# Antibody Edits Against the Tlp Homolog

The target is the protein Tlp homolog from Bacillota.

Target sequence: MKNKPDDRTNNVDRIQHNITNNIKNINLAEEMIKKTDDEKTKKTLIEKNKRRKNSLNSMKAEIKDEAIDKKNGYQ

Starting antibody Fv, with each chain numbered sequentially: VH: QVQLQESGPGLVKPSETLSLTCTVSGFSISDSFWHWVRQAPGKGLEWLGVIFNGDDAKYNTPFTSRLTISVDTSKNQFSLKLSSVTAADTAVYYCAREEMFSLQHWGQGTLVTVSS VL: EIVLTQSPDFQSVTPKEKVTITCRASQSVHLRLHWYQQKPDQSPKLLIKHASVLQSGIPSRFSGSGSGTDFTLTINSLEAEDAATYYCQQDDFSSSTFGQGTKLEIK

This is the structural model for those sequences.
């Protein structure tokens, strides 16, 4: 039975990848919002982007805790 | 509009504790990561630490034994205490709001002088 | 700790010329590299976020590029009001650092 690689290292890399993608999506959405004339559509895009920003804060808090666990576990 | 305003004594004696408060308007203190940054006269920016409500603060390594950052949600404020100050702690102190890892909103800064 | 090293420390520049400032990180910071402008007696102002994204309200003569460890801030056709000190900054989730600064003065 093969052991998995270090799951903490892989989890940090996965979260970091998701953070980078979320940043790209937020920035793309901000550009779409600037170009949108329809007020209803603009409001919907702004609210969706607010949820993305909240998710980004959660991802940062999670990776911050994972980095501490990795340091403590490997020293 | 998000506004941040630093307040506290402008003069602190050596060996005492520097204490500052950042008052936030336009956003809830619970929604963001909040930073302290300082700048000694004629020098560059130095990051001090960050807090997210509900989490322990994180500090720049040289300050871990002297620095405390805390949140008062009822007043929509966060604060800094730096103990055992010396002349080297003389600086303009800024509070800042993070959005997406960048410091997008800054206070105007307050000069704190450490002198006898 | 991630160290950010800017180059140059100081540059005297002529209006309308192109200015390039570099920032090198001691470890990869991916796209989490930001640029700030600070004029005398003022708070820092965010110019570029995430290596290359221009902050709202910042003139289009400012641009940023790079990823990982090597980053560049470019001012295309310098104006007099661009005389300031420029800082790069990174966030590695539990801490942050600034570069030492690059001071631009107008000839």

Every structure here is computed, and every verdict rests on a predicted interface score rather than a measured affinity.

## Heavy F33K

Q: Heavy F33, in CDR-H1, rests against target N57 and K60. What happens when it becomes lysine?

A: The mutant is inferior by the score to the template, meaning the best design so far. Its placement on the target is uncertain. Lysine probably gives up useful ring packing while bringing a positive charge near target K60.

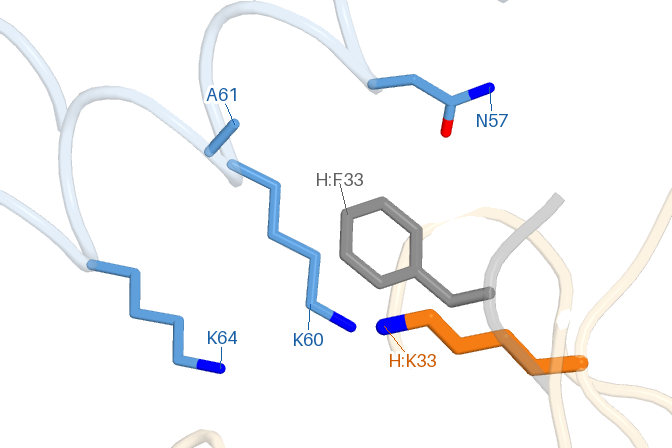
Heavy F33K is shown with the old side chain in gray, the new one in orange, and target N57, K60, A61 and K64 in blue. Each close-up shows one of several predicted models, with close polar atoms joined by dashes; only those that persist from model to model count as bonds in the text.

## Light V53T

Q: Light V53, in CDR-L2, touches target N27. How does threonine, nearly the same shape, compare?

A: It brings a large predicted loss, and no reliable pose emerges. Exchanging a methyl for a hydroxyl may spoil a nonpolar contact, although that hardly explains the size of the effect.

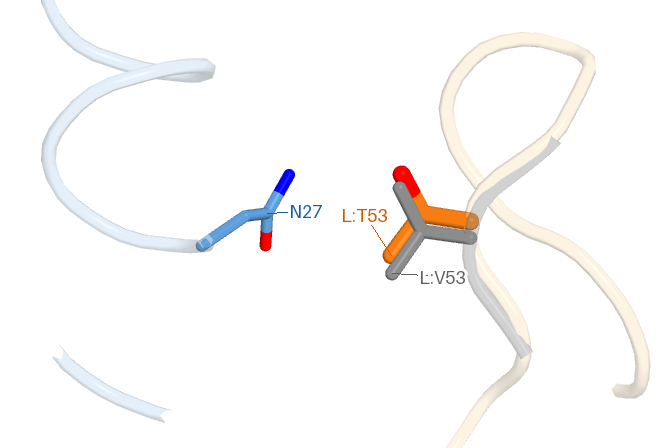
Light V53T is laid onto the template's pose beside target N27.

## Light F93L

Q: Light F93, in CDR-L3, lies across target Q16, I19, I63 and K64. What does leucine do here?

A: The result is a predicted loss, with no dependable model of the complex. Phenylalanine spans two helical stretches of the target, and the smaller leucine may be unable to cover both.

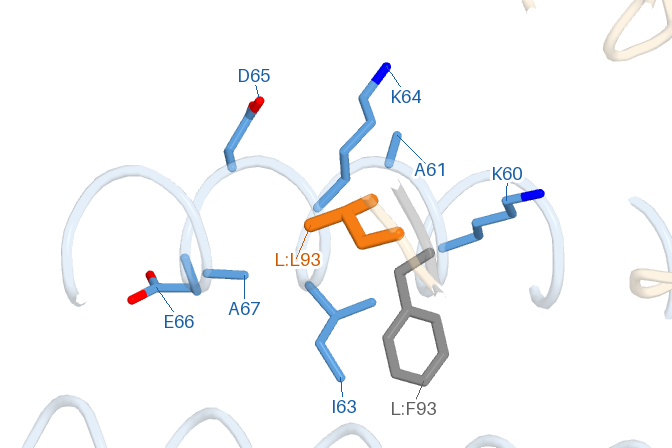
Light F93L is overlaid on the template's pose near target K60, I63 and K64.

## Light F93M

Q: Suppose light F93 becomes the flexible methionine instead. How does that suit the patch around target I19 and I63?

A: This mutant is inferior by the score, and its contacts cannot be assigned with confidence. Length and flexibility seem to be poor substitutes for a broad, rigid ring.

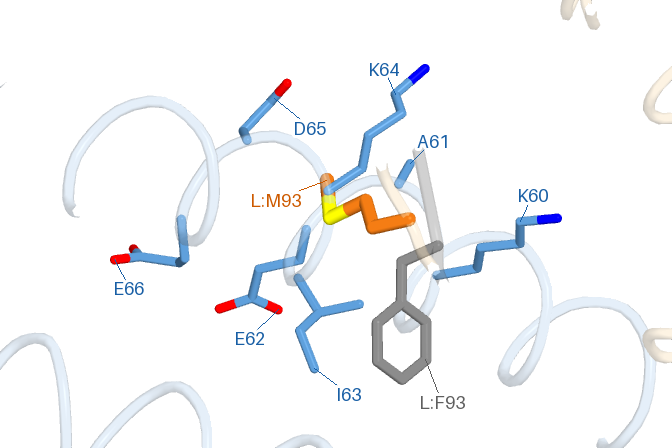
Light F93M is placed in the template's pose alongside target K60 through E66.

## Heavy E98H

Q: Heavy E98, in CDR-H3, lies against target K60 and forms a salt bridge with it. What follows from histidine?

A: A large predicted loss follows, and the pose is unresolved. Histidine is mostly uncharged at neutral pH, so it likely leaves the target lysine short of a negative partner.

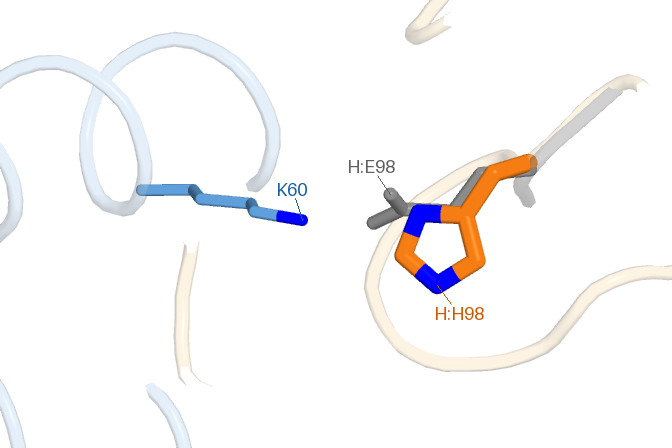
Heavy E98H is superimposed on the template's pose next to target K60.

## Light F93V

Q: Back at light F93, the ring meets target Q16, I19, I63 and K64. How does the compact, branched valine fare?

A: It is inferior by the score, with no trustworthy pose. Leucine, methionine and valine all trail phenylalanine, which suggests that this patch needs aromatic size or shape as well as hydrophobicity.

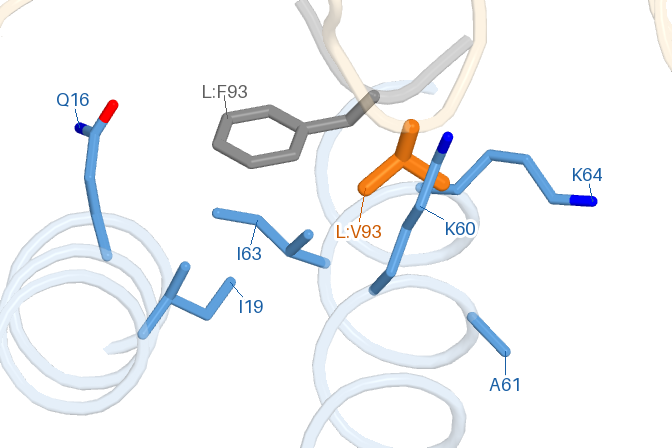
Light F93V is laid onto the template's pose near target Q16, I19, I63 and K64.

## Light H50L

Q: Light H50, in CDR-L2, leans on target I23 and hydrogen bonds to target N27. What is the effect of leucine?

A: The edit gives a predicted loss and leaves the docking uncertain. Leucine could suit the isoleucine, but its side chain cannot hydrogen bond to the asparagine, which may be the cost.

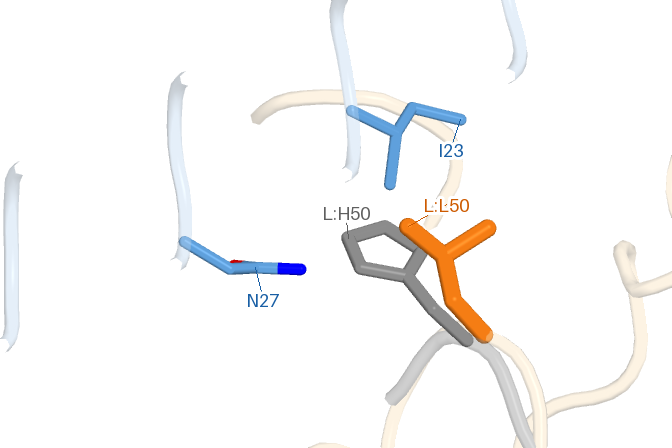
Light H50L is overlaid on the template's pose with target I23 and N27.

## Heavy M100Q

Q: Heavy M100, in CDR-H3, nestles against target I26 and L56. What if glutamine, of similar length, takes its place?

A: The mutant is far inferior by the score. There is no firm structure to inspect, but a polar amide would probably shed water against these hydrocarbon side chains without gaining hydrogen bonds in return.

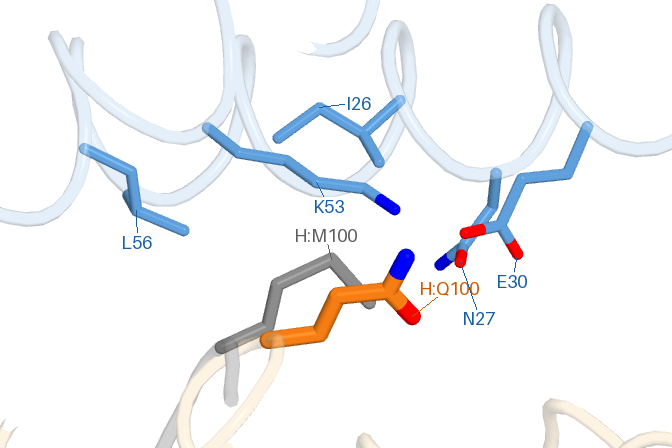
Heavy M100Q is set in the template's pose among target I26, N27, E30, K53 and L56.

## Heavy M100L

Q: Now heavy M100, with the same contacts to target I26 and L56, becomes leucine. Which way does the score move?

A: This is a predicted gain, and heavy M100L joins the template. Leucine keeps both contacts and also presses against target K53. Read alongside glutamine, it suggests a preference for nonpolar side chains, with the branched shape perhaps fitting more snugly than methionine.

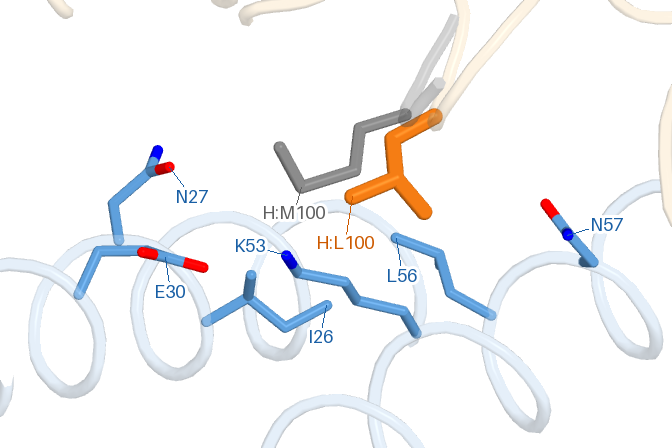
Heavy M100L appears with target I26, N27, E30, K53, L56 and N57.

## Heavy D56S

Q: Heavy D56, in CDR-H2, only grazes target K64. What comes of replacing it with serine?

A: The mutant is superior by the score and becomes the template. Heavy S56 makes a backbone hydrogen bond with target K64, and light H30 regains the packing on target Q16 that it has in the starting design. A small neutral residue may help the loop settle against the helix.

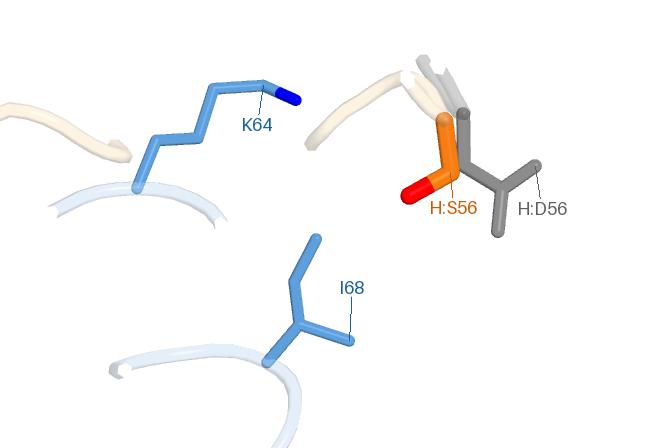
Heavy D56S is drawn beside target K64 and I68.

## Light D91S

Q: Light D91, in CDR-L3, forms a salt bridge with target K60. How does the same change from aspartate to serine play out here?

A: Here it produces a predicted loss. Light S91 holds no consistent contact with the target. Target K60 apparently does best with acidic partners from both chains, heavy E98 and light D91.

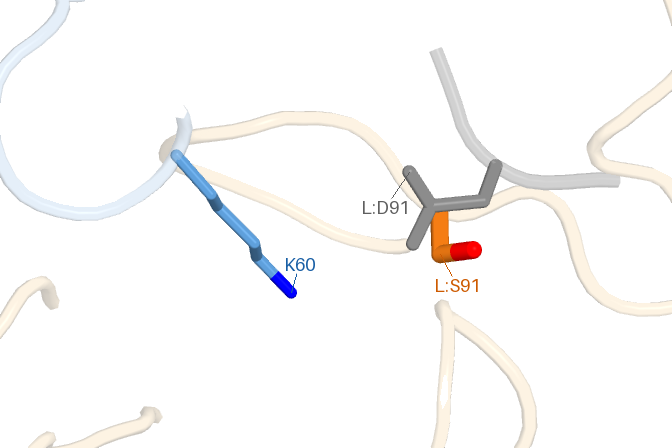
Light D91S is shown with target K60.

## Heavy D55G

Q: Heavy D55, in CDR-H2, pairs with target K64 in the starting design, but in the current template it sits near the like charge of target D65. What does glycine do?

A: Glycine is superior by the score, so heavy D55G is carried forward. It makes no lasting contact itself, yet heavy F52 now lies against target K60 and K64, and heavy K58 forms a salt bridge with target D65. Meanwhile, heavy F33 loses contact with target A61, and the backbone bond from heavy S56 to target K64 disappears. Relief of repulsion and a more pliable loop may both contribute.

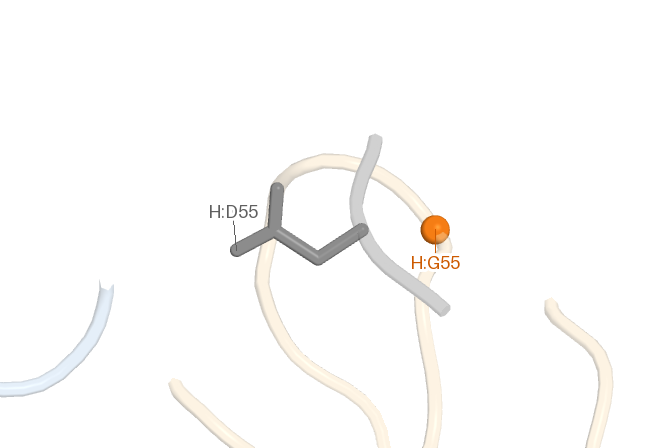
Heavy D55G is shown with the earlier binder laid onto the new pose and no target residue near enough to draw.

## Heavy F52Y

Q: Heavy F52, in CDR-H2, covers target K60, A61 and K64. What happens when tyrosine adds a hydroxyl to the ring?

A: The score shows a predicted loss. Tyrosine touches the same residues, while light H30 loses a hydrogen bond to target T20. The local contacts do not explain the result, though the hydroxyl might nudge the overall fit.

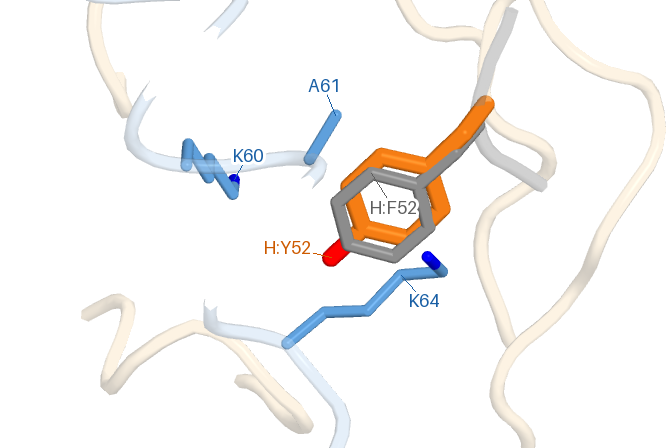
Heavy F52Y appears beside target K60, A61 and K64.

## Heavy E99G

Q: Heavy E99, in CDR-H3, forms a salt bridge with target K53 in the starting design but only brushes it in the template. How does glycine fare here?

A: It is far inferior by the score. Heavy G99 has no stable target contact, and the bond between light H30 and target T20 is lost. These changes seem too modest for so large an effect. One possibility is that glycine loosens the loop that positions heavy E98, L100 and F101.

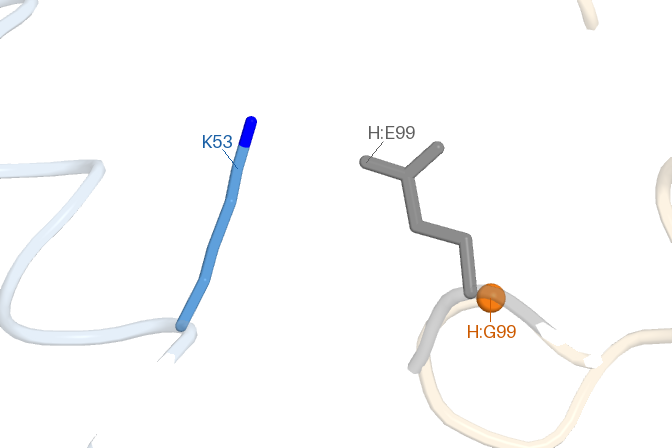
Heavy E99G is drawn with target K53.

## Heavy F52W

Q: What if heavy F52, resting on target K60, A61 and K64, becomes the larger tryptophan?

A: The predicted loss is large. Tryptophan keeps target K64 and reaches I68 but leaves K60 and A61. Heavy K58 loses its packing on target K64 and its salt bridge to target D65, and light H30 switches its hydrogen bond from target T20 to Q16. With tyrosine also inferior, the site seems to be sized for phenylalanine.

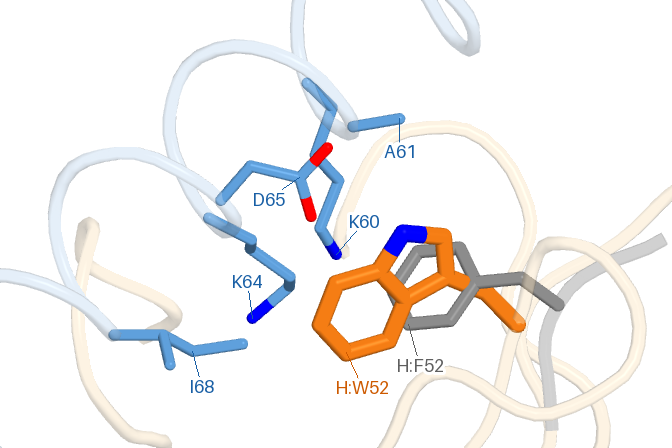
Heavy F52W is shown among target K60, A61, K64, D65 and I68.

## Heavy E98Y

Q: Heavy E98 still supplies both packing and a salt bridge to target K60. How does tyrosine, whose ring can lie along a lysine, compare?

A: The mutant is far inferior by the score. The antibody adopts a different pose, in which heavy Y98 has no persistent target contact. Both histidine and tyrosine remove the negative charge, the likeliest cause, although ring bulk may also matter.

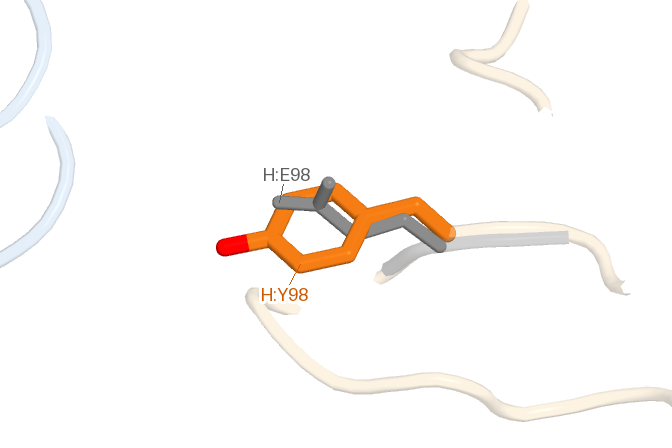
Heavy E98Y appears with the earlier binder overlaid on the new pose and no target residue within drawing range.

## Light H30G

Q: Light H30, in CDR-L1, sits against target Q16 and hydrogen bonds to target T20. What does a change to glycine bring?

A: It brings a predicted loss. Light G30 merely skims target T20, and light R32 loses its hydrogen bond to target Q16. The histidine probably steadies this loop in addition to making its own contacts.

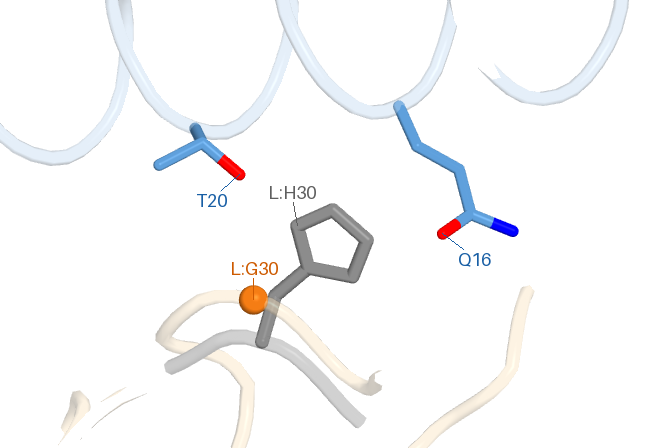
Light H30G is drawn beside target Q16 and T20.

## Heavy D55G + D56S + M100L

The best design of the series carries heavy D55G + D56S + M100L with an unchanged light chain. It is far superior by the score to the start, and its interface is modelled with confidence.

Final sequences: VH: QVQLQESGPGLVKPSETLSLTCTVSGFSISDSFWHWVRQAPGKGLEWLGVIFNGGSAKYNTPFTSRLTISVDTSKNQFSLKLSSVTAADTAVYYCAREELFSLQHWGQGTLVTVSS VL: EIVLTQSPDFQSVTPKEKVTITCRASQSVHLRLHWYQQKPDQSPKLLIKHASVLQSGIPSRFSGSGSGTDFTLTINSLEAEDAATYYCQQDDFSSSTFGQGTKLEIK

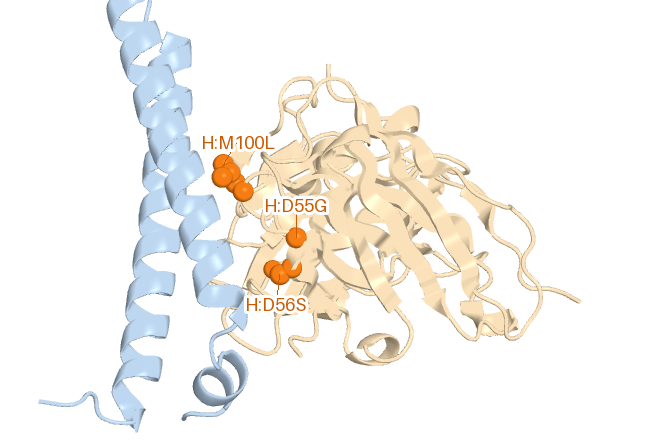
The whole complex shows the target in pale blue and the antibody in pale orange, with orange spheres marking heavy D55G + D56S + M100L.

## What this target wants from a binder

The predictions favor surrounding target K60 with acids and rings. Heavy E98 and light D91 supply the salt bridges, while heavy F33, F52 and F101 supply the packing. A positive charge at heavy 33, a larger ring at heavy 52 and removal of either acid are all disfavored.

On the hydrophobic faces of the helices, they favor leucine at heavy 100 against target I26 and L56, and phenylalanine at light 93 across target I19 and I63. Heavy F101 also reaches target I19, I23 and L56, though no mutant tests it. A polar amide at heavy 100 and smaller nonaromatic residues at light 93 score lower.

Along target Q16 to N27, the models prefer histidines at light 30 and 50, which both pack and hydrogen bond, and valine over threonine at light 53. Near target K64 and D65, they prefer small neutral residues to aspartates at heavy 55 and 56, with heavy K58 pairing with the target's acid. Sparse contact does not make a side chain dispensable, however: the predictions favor glycine at heavy 55 but strongly disfavor it at heavy 99.